Side-chain substitutions in an antibody Fv against a halobacterial DUF7344 protein

A histidine on one of the target's helices sits where the antibody's heavy and light chains meet, with loops from both gathered around it. The target is a DUF7344 domain-containing protein from Halobacteria, possibly a single domain of it, and the binder is an antibody Fv.

Target sequence: MVGTHELETVLDVCNHKHRRIVLATLADQEQPISINDLTNAIIKYNHHTPPTEAADETVTEVQISLHHLHLPKLAEAGFIRYDLERQVVESTPQLDREESDLSTILAMDSDLPTS

Starting heavy and light variable domains: VH: QVQLVQSGAEVKKPGASVKVSCKASGYTSPEAVINWMRQAPGQGLEWMGWIRIQEDVTTYADKFQGRVTFTLDTSISTAYMELSRLRSDDTAVYYCARLDISEDHPYFEKWGQGTLVTVSS VL: DVVMTQSPLSLPVTLGQPASISCRSSQSLLQGTIVTFLHWYLQKPGQSPQLLIYLVSRRAWGVPDRFSGSGSGTDFTLKISRVEAEDVGVYYCMQDMFPPYTFGQGTKLEIK

Predicted structure:
């Protein structure tokens, strides 16, 4: 059943705070969004630190995990396009079709960027 | 520390399949990636793809798409690489490498000892 | 595919002397402002490869400080300040920015 499968996929990608911050940022800001801006959003909303004050090791860990873990997972689910050459991310039509379920789930997390 | 132990050497005929295991022991991060590489005799290293441990999601290099499958058995901390429709130019040492990503150790990587697969008629 | 080109491919060195290995990528490996997905490996005779330097210049755990890495964008260098007998092996640069991830051809370091 398409609806059931799609909901399970949305729940799966939302099962990590960094991925929820990425998805909320895509909903909140004009696209495409740079990897640096996504890094800054994660530092602000997950690490509760101004990006200009973040330790070098924190920035490095976030960027490694975005590149190797979180952005590939969102791309495999079909929700984003991760443009490695331009170093930007943008949402896909598939993500737009899931907006209702996504908005509901993200609204449950009070620590995300407001949209 | 993490140790990766791979299964023993294999001799196969063309057209067969091989399944190489890679067992992790010791402390490991829950957010980890396993890369699979191979090295033909006297040649350099070639990346075959990766599998993410927590999400059980794979990416295969285009060259191997349709012939290779990565799987996990998390109950025994073991990853598997299966390569089908073997050819003589698949003769190589096959490696797994585990990349653990964490705030304290943002790029910790360990390689298995390698598994020689020989494909001959 | 990103082509990784190493120079030299064969590097005979006298014990105690410096060594330098160059690696060039066919496209930039930079992501964000500080992270460049370029790494160096050493494969000692009869062993599996081991991570030596990650993200251009960071030494992996247990790697002596006579090893250093530098570079940016597309051009990278591994340096050994004083070569020791245990440094013999094949050195590879590797990128994990763009799938398929690719290695340089290898530089065989030998004591002459």
């Amino acid at each position: 059943m398409v609806g059931t499968h799609e909901l399970e996929t949305v729940l799966d990608v939302c099962n990590h705070k960094h991925r929820r911050i990425v998805l909320a940022t895509l909903a909140d800001q004009e696209q495409p969004i740079s990897i640096n801006d996504l890094t800054n959003a994660i530092i602000k909303y997950n690490h509760h630190t101004p990006p200009t004050e973040a330790a070098d090791e924190t920035v490095t860990e976030v960027q490694i995990s975005l590149h190797h873990l979180h952005l590939p997972k969102l791309a495999e689910a079909g929700f984003i396009r991760y443009d490695l050459e331009r170093q930007v991310v943008e949402s896909t039509p598939q993500l737009d079709r899931e907006e209702s379920d996504l908005s509901t789930i993200l609204a449950m997390d009070s620590d995300l960027p407001t949209s | 520390q993490v140790q990766l132990v791979q299964s023993g050497a294999e001799v196969k005929k063309p057209g067969a399949s091989v399944k190489v295991s890679c067992k992790a022991s010791g402390y490991t991060s829950p957010e980890a990636v396993i890369n699979w590489m191979r090295q033909a005799p006297g040649q350099g290293l070639e990346w075959m793809g990766w599998i993410r441990i927590q999400e059980d999601v794979t990416t295969y290099a285009d060259k191997f798409q349709g012939r290779v499958t990565f799987t996990l058995d998390t109950s025994i901390s073991t990853a598997y690489m299966e390569l089908s429709r073997l050819r003589s130019d698949d003769t190589a040492v096959y490696y797994c490498a585990r990349l653990d990503i964490s705030e304290d150790h943002p790029y910790f990587e360990k390689w298995g000892q390698g598994t020689l697969v020989t494909v001959s008629s | 595919d990103v082509v990784m080109t190493q120079s030299p491919l064969s590097l005979p060195v006298t014990l105690g002397q410096p060594a330098s290995i160059s690696c060039r990528s066919s496209q930039s490996l930079l992501q964000g402002t500080i992270v460049t997905f370029l790494h160096w490996y050493l494969q000692k005779p009869g062993q599996s490869p081991q991570l030596l330097i990650y993200l251009v210049s960071r030494r992996a755990w247990g790697v002596p400080d006579r090893f250093s890495g530098s570079g940016s964008g597309t051009d990278f260098t591994l340096k050994i300040s004083r070569v020791e007998a245990e440094d013999v092996g094949v050195y590879y640069c590797m990128q994990d920015m763009f799938p398929p991830y690719t290695f340089g051809q290898g530089t065989k370091l030998e004591i002459k």

That histidine is target His68. Binder residues are always marked heavy or light, and all others belong to the target. Numbering runs sequentially along each chain and follows no antibody scheme. The structures and binding effects are computed, not measured, and may be mistaken.

1. Light p.Asp96Leu replaces a CDR-L3 aspartate that hydrogen-bonds to target His68 and rests against it. The binder is now predicted to bind less readily, so the aspartate stays. Leucine keeps the backbone hydrogen bond to His67 and still touches His68, but its side chain cannot hydrogen-bond to the ring, which probably explains the loss. Heavy Arg52 also loses its bond to the Leu69 backbone.

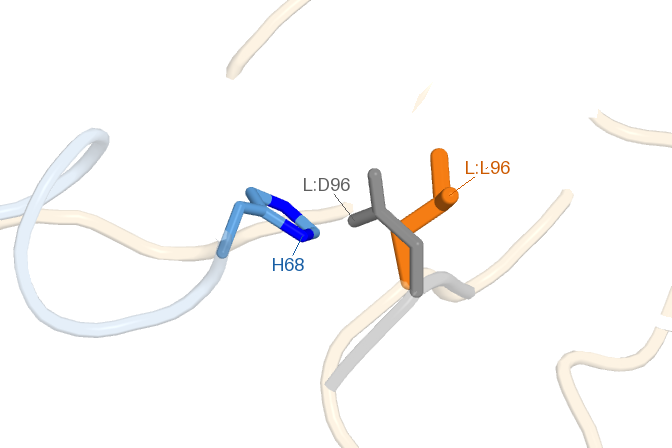
Light p.Asp96Leu beside target His68, with the old side chain in gray, the new one in orange and the target in blue. Only one of the repeated predictions is pictured each time, with dashes for its possible hydrogen bonds; the text follows the consensus of the predictions, so the two can differ.

2. Heavy p.Leu99Arg and light p.Phe98Lys come together, replacing a CDR-H3 leucine that lies against target His68 and a CDR-L3 phenylalanine that covers Leu84 and Glu85. Binding drops, per the model, and neither is kept. The lysine forms a salt bridge with Glu85 and still meets Leu84, but the arginine only grazes His68, and heavy Ile101 leaves Ile64 and Leu69. Lost nonpolar packing may outweigh new hydrogen bonds elsewhere, to Asp12 and His16, though the blame cannot be divided between the substitutions.

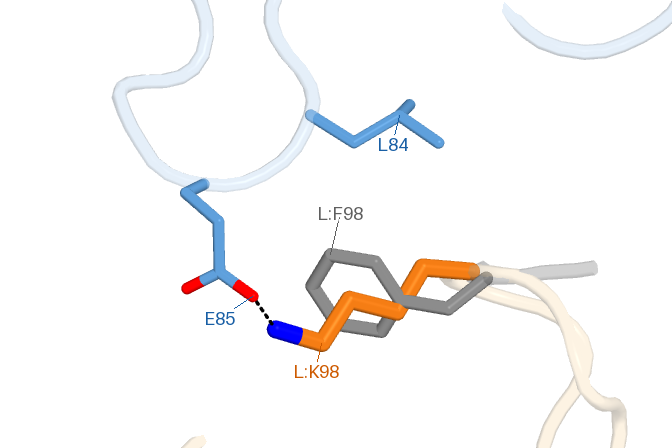
Light p.Phe98Lys with target Leu84 and Glu85.

3. Light p.Met97Ile changes a CDR-L3 methionine that leans on Gln87, in a target strand. With this substitution, predicted binding would be about the same, so methionine remains. Isoleucine touches His67 instead of Gln87, apparently an even trade.

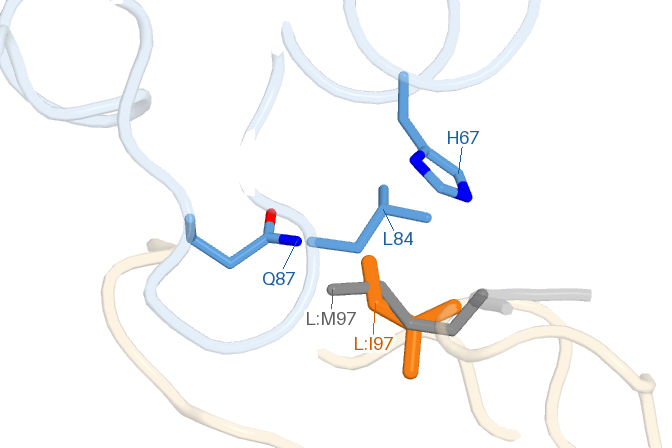
Light p.Met97Ile with target His67, Leu84 and Gln87.

4. Light p.Pro99Asn removes a CDR-L3 proline that contacts Leu84, in a target loop. The binder is now expected to bind less readily, and the proline is retained. Asparagine finds no lasting partner on the target, and neighbouring light Phe98 also slips off Leu84. Proline restricts the backbone, so it may help hold this turn in shape.

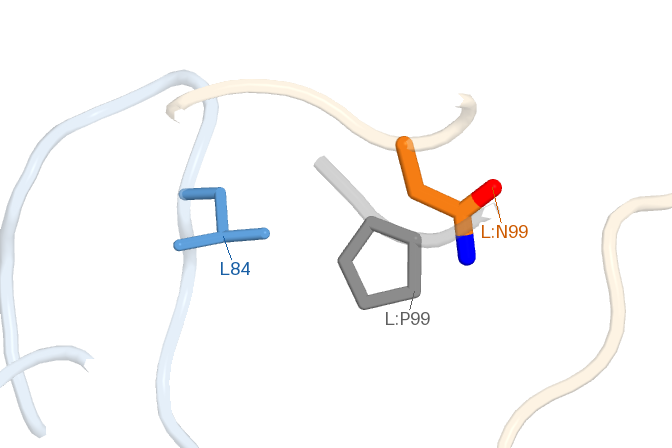
Light p.Pro99Asn with target Leu84.

5. This step pairs light p.Arg58Leu with light p.Met97Phe. The CDR-L2 arginine makes a salt bridge with target Asp56 and a hydrogen bond to Thr60, while the methionine touches Gln87. Modelled binding rises, and both substitutions enter the best design so far. The phenylalanine spans His67, Leu84 and Gln87, and the light Gly32 backbone gains a hydrogen bond to Gln87, whereas the leucine hardly reaches Thr60. The broad ring is a plausible source of the gain, but this step does not isolate it. Heavy Arg52 gives up its bond to Leu69 here too, so that loss need not signal a poorer design.

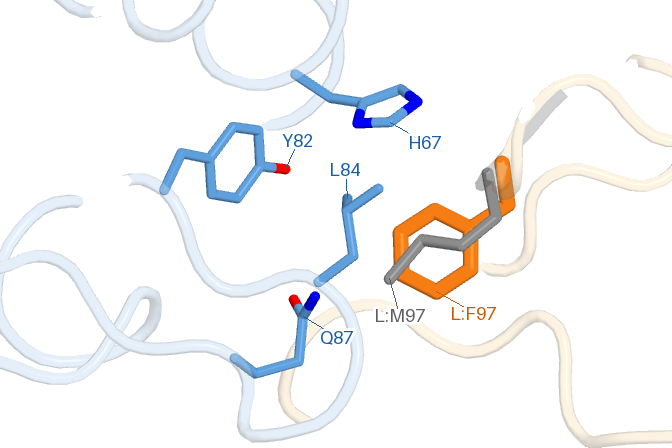
Light p.Met97Phe with target His67, Tyr82, Leu84 and Gln87.

6. Light p.Gln31Arg alters a CDR-L1 glutamine that currently touches target Ile35 and hydrogen-bonds to Tyr82. With arginine here, the model suggests, binding would be improved, and the substitution is carried forward. Arginine lies along Glu85 and Gln87, making a salt bridge to Glu85 and a hydrogen bond to its backbone. Pairing with this acidic loop residue likely more than repays the lost glutamine contacts and the lost bond from light Gly32 to Gln87.

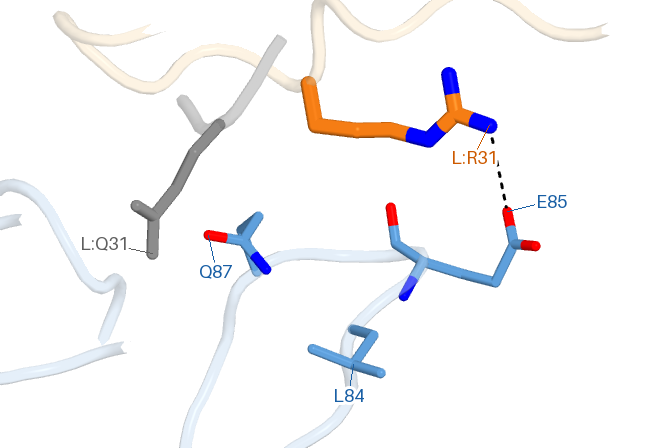
Light p.Gln31Arg with target Leu84, Glu85 and Gln87, the earlier binder superimposed on the new pose.

7. Light p.Thr33Ser takes a methyl group from a CDR-L1 threonine that sits against target Ile35 and Gln87. The binder is predicted to bind much as before, so threonine stays. Serine keeps Gln87 but loses Ile35, while light Ile34 picks up Asn36, perhaps in compensation.

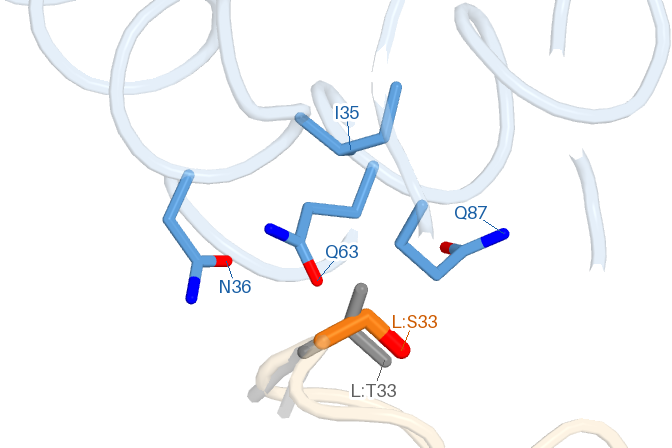
Light p.Thr33Ser with target Ile35, Asn36, Gln63 and Gln87.

8. Heavy p.Arg52Lys exchanges a CDR-H2 arginine that now rests on target Pro72 and Lys73. Binding holds roughly steady, per the model, and the best design so far is unchanged. Lysine keeps Pro72, leaves Lys73 and hydrogen-bonds to the His68 backbone. Any benefit from that bond may be offset as heavy Glu103 comes close to the similarly charged target Glu61.

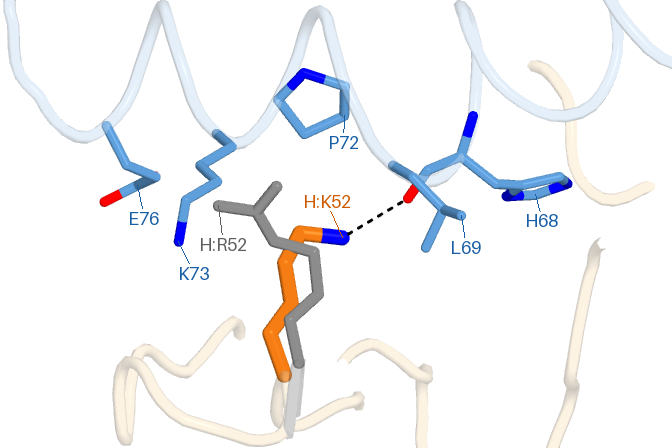
Heavy p.Arg52Lys with target His68, Leu69, Pro72, Lys73 and Glu76.

9. Light p.Phe98Ile replaces the ring covering target Leu84 and Glu85, this time with no other substitution. If it were adopted, predicted binding would be compromised, so it is set aside. Isoleucine only brushes those residues, light Phe97 loses His67, and light Arg31 loses Gln87. The larger, flat side chain seems both to reach the target loop and to support its neighbours.

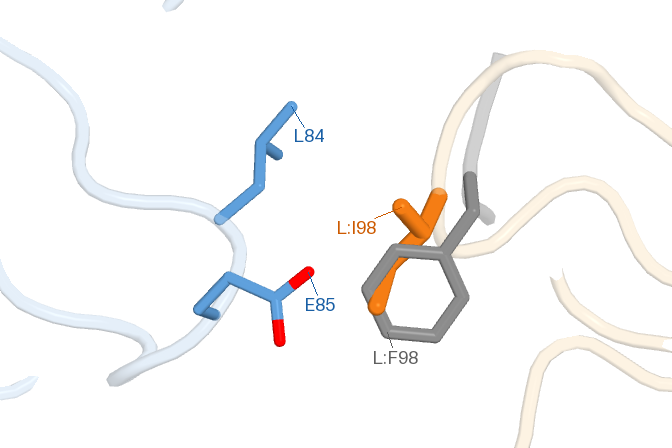
Light p.Phe98Ile with target Leu84 and Glu85.

10. Light p.Arg31Lys swaps the arginine that pairs with target Glu85, bonds to its backbone and touches Gln87. The binder is expected to bind about as readily as before, and arginine is kept. Lysine preserves only the salt bridge, suggesting that positive charge is what chiefly matters here.

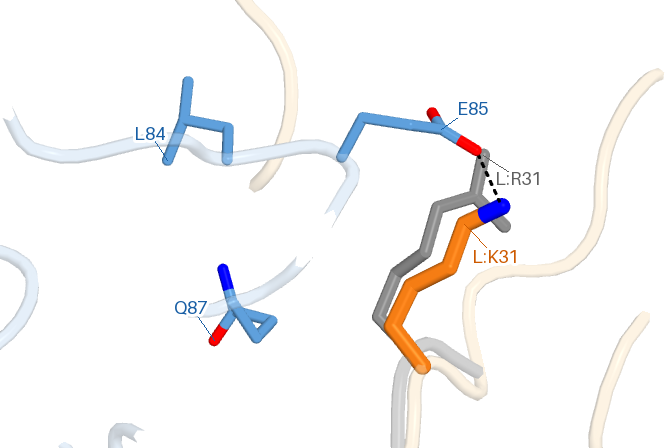
Light p.Arg31Lys with target Leu84, Glu85 and Gln87.

11. Light p.Phe97Val replaces the ring lying against target His67 and Gln87. Computed binding drops, so phenylalanine stays. Valine scarcely reaches His67, Leu84 or Gln87; light Arg31 also loses its bond to the Glu85 backbone, and heavy Pro106 leaves Glu61. Valine is probably too short to fill this space.

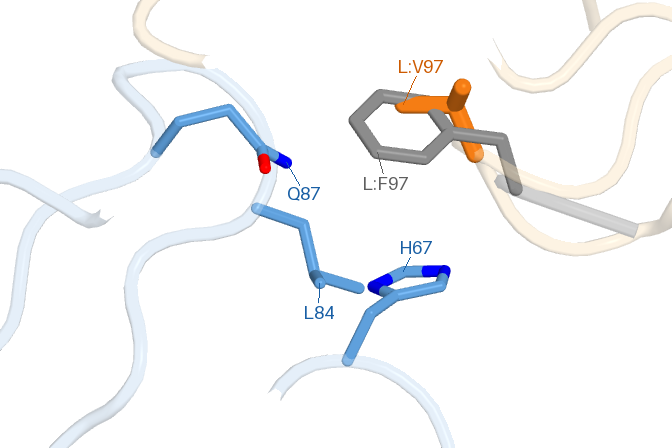
Light p.Phe97Val with target His67, Leu84 and Gln87.

12. Light p.Phe37Leu changes a CDR-L1 ring that sits on target Ile64, His67 and His68. If leucine took its place, modelled binding would suffer, so the ring is retained. Leucine touches only His67, and heavy Leu99 loses contact with His68. Hydrophobicity alone seems insufficient, since an aromatic face can cover adjacent helical turns that leucine does not.

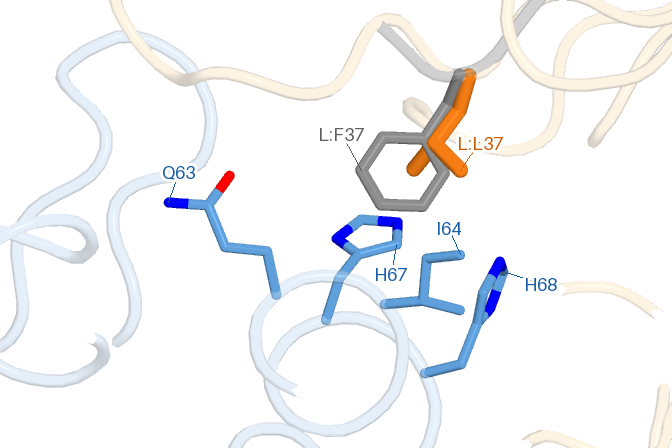
Light p.Phe37Leu with target Gln63, Ile64, His67 and His68.

13. Light p.Asp96Tyr returns to the aspartate that bonds to target His68 and, through its backbone, to His67. The binder is now predicted to bind far less readily, and aspartate remains. The model cannot place this variant on the target reliably, so there are no new contacts to interpret. Tyrosine may be too bulky for the spot, and together with step 1 this points to a need for a small hydrogen-bonding side chain.

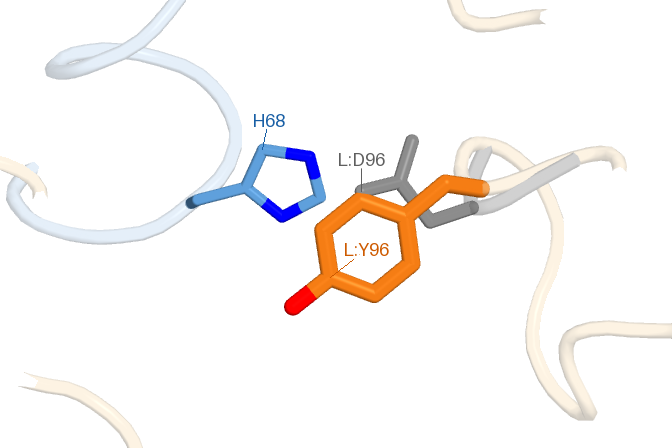
Light p.Asp96Tyr with target His68.

14. Light p.Thr33Gly removes the side chain that touches target Ile35 and Gln87. Binding falls, per the model, and threonine is kept. Glycine makes a backbone hydrogen bond to Gln63 but gives up the packing. Since serine is tolerated, the likely cost is having no side chain against Gln87, or a more flexible loop.

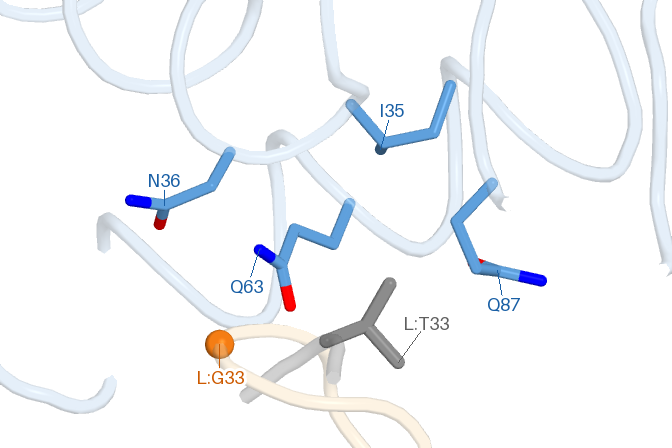
Light p.Thr33Gly with target Ile35, Asn36, Gln63 and Gln87.

15. Light p.Leu58Arg puts the starting residue back where leucine makes only glancing contact with target Thr60. With this reversal, predicted binding would be improved, and it joins the best design so far. Arginine again forms a salt bridge with Asp56 and both touches and hydrogen-bonds to Thr60, its length and charge apparently suiting this acidic end of the helix. The gain in step 5 therefore probably comes from light Phe97, in spite of the leucine.

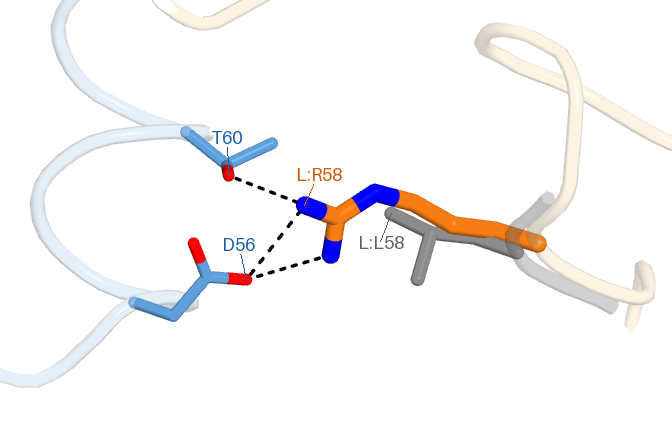
Light p.Leu58Arg with target Asp56 and Thr60.

16. Heavy p.Arg52Gln replaces an arginine that by now touches only target Lys73. The binder is predicted to bind more readily, and glutamine is carried forward. It hydrogen-bonds to the backbone of His68 and Leu69 and nestles against Leu69. Heavy Glu55 gains a salt bridge with Arg19 and heavy Glu31 a hydrogen bond to His16, although heavy Glu31 also nears the acidic Glu61 and heavy Leu99 leaves His68. A neutral amide may satisfy the backbone without placing a positive charge near Lys73, as arginine and lysine both would.

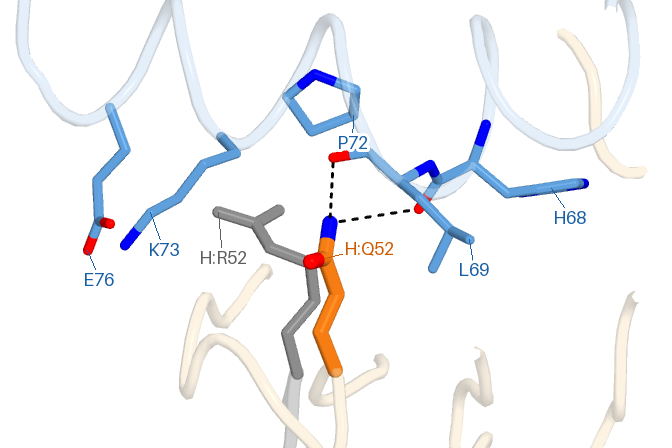
Heavy p.Arg52Gln with target His68, Leu69, Pro72, Lys73 and Glu76.

17. Heavy p.Glu55Asp shortens a CDR-H2 glutamate that forms salt bridges with target Arg19 and Lys73 while lying close to Asp12. Modelled binding holds about steady, so glutamate stays. Aspartate keeps the bridge to Lys73 and remains near Asp12 but loses Arg19, suggesting that this last pairing adds little.

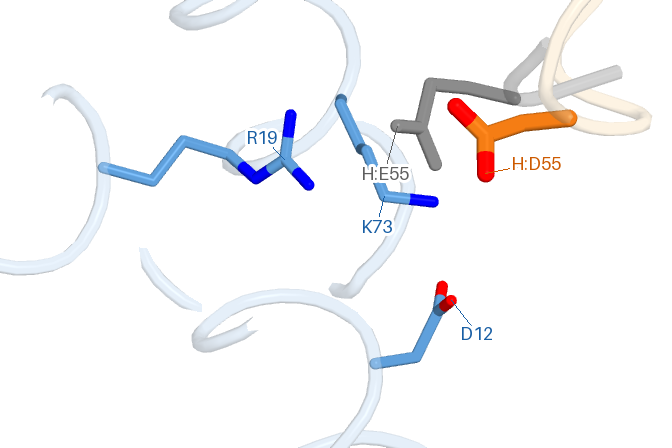
Heavy p.Glu55Asp with target Asp12, Arg19 and Lys73.

The best design overall is the one from step 16, which differs from the start by heavy p.Arg52Gln, light p.Gln31Arg and light p.Met97Phe. Its predicted binding ranks far above that of the starting design, and its interface is modelled with confidence.

Final heavy and light variable domains: VH: QVQLVQSGAEVKKPGASVKVSCKASGYTSPEAVINWMRQAPGQGLEWMGWIQIQEDVTTYADKFQGRVTFTLDTSISTAYMELSRLRSDDTAVYYCARLDISEDHPYFEKWGQGTLVTVSS VL: DVVMTQSPLSLPVTLGQPASISCRSSQSLLRGTIVTFLHWYLQKPGQSPQLLIYLVSRRAWGVPDRFSGSGSGTDFTLKISRVEAEDVGVYYCMQDFFPPYTFGQGTKLEIK

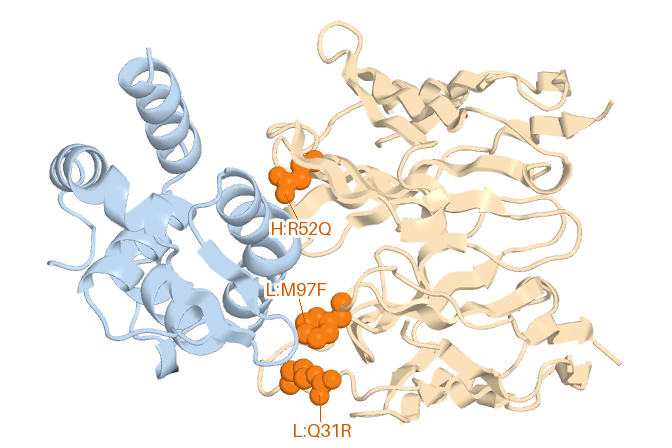
The whole final complex, with the target in pale blue, the binder in pale orange and the side chains that differ from the start as orange spheres.

The predictions favor a binder centred on the target helix that bears Ile64, His67 and His68. There, light Asp96 supplies a small hydrogen-bonding partner for His68, and light Phe37 an aromatic cover. Rings are also preferred at light 97 and 98, extending the packing towards Leu84, Glu85 and Gln87. Proline is favored over asparagine at light 99, perhaps for loop shape, and light 33 accepts threonine or serine.

Around that core, the predictions favor complementary charges: arginine or lysine at light 31 for target Glu85, arginine at light 58 for Asp56, and either acidic residue at heavy 55 for Lys73. At heavy 52 they prefer neutral glutamine, bonded to the target backbone, over a positive side chain. They argue against greasy or bulky residues at light 96, smaller aliphatic side chains in place of the light-chain phenylalanines, glycine at light 33, and putting positive charges at heavy 99 and light 98 together.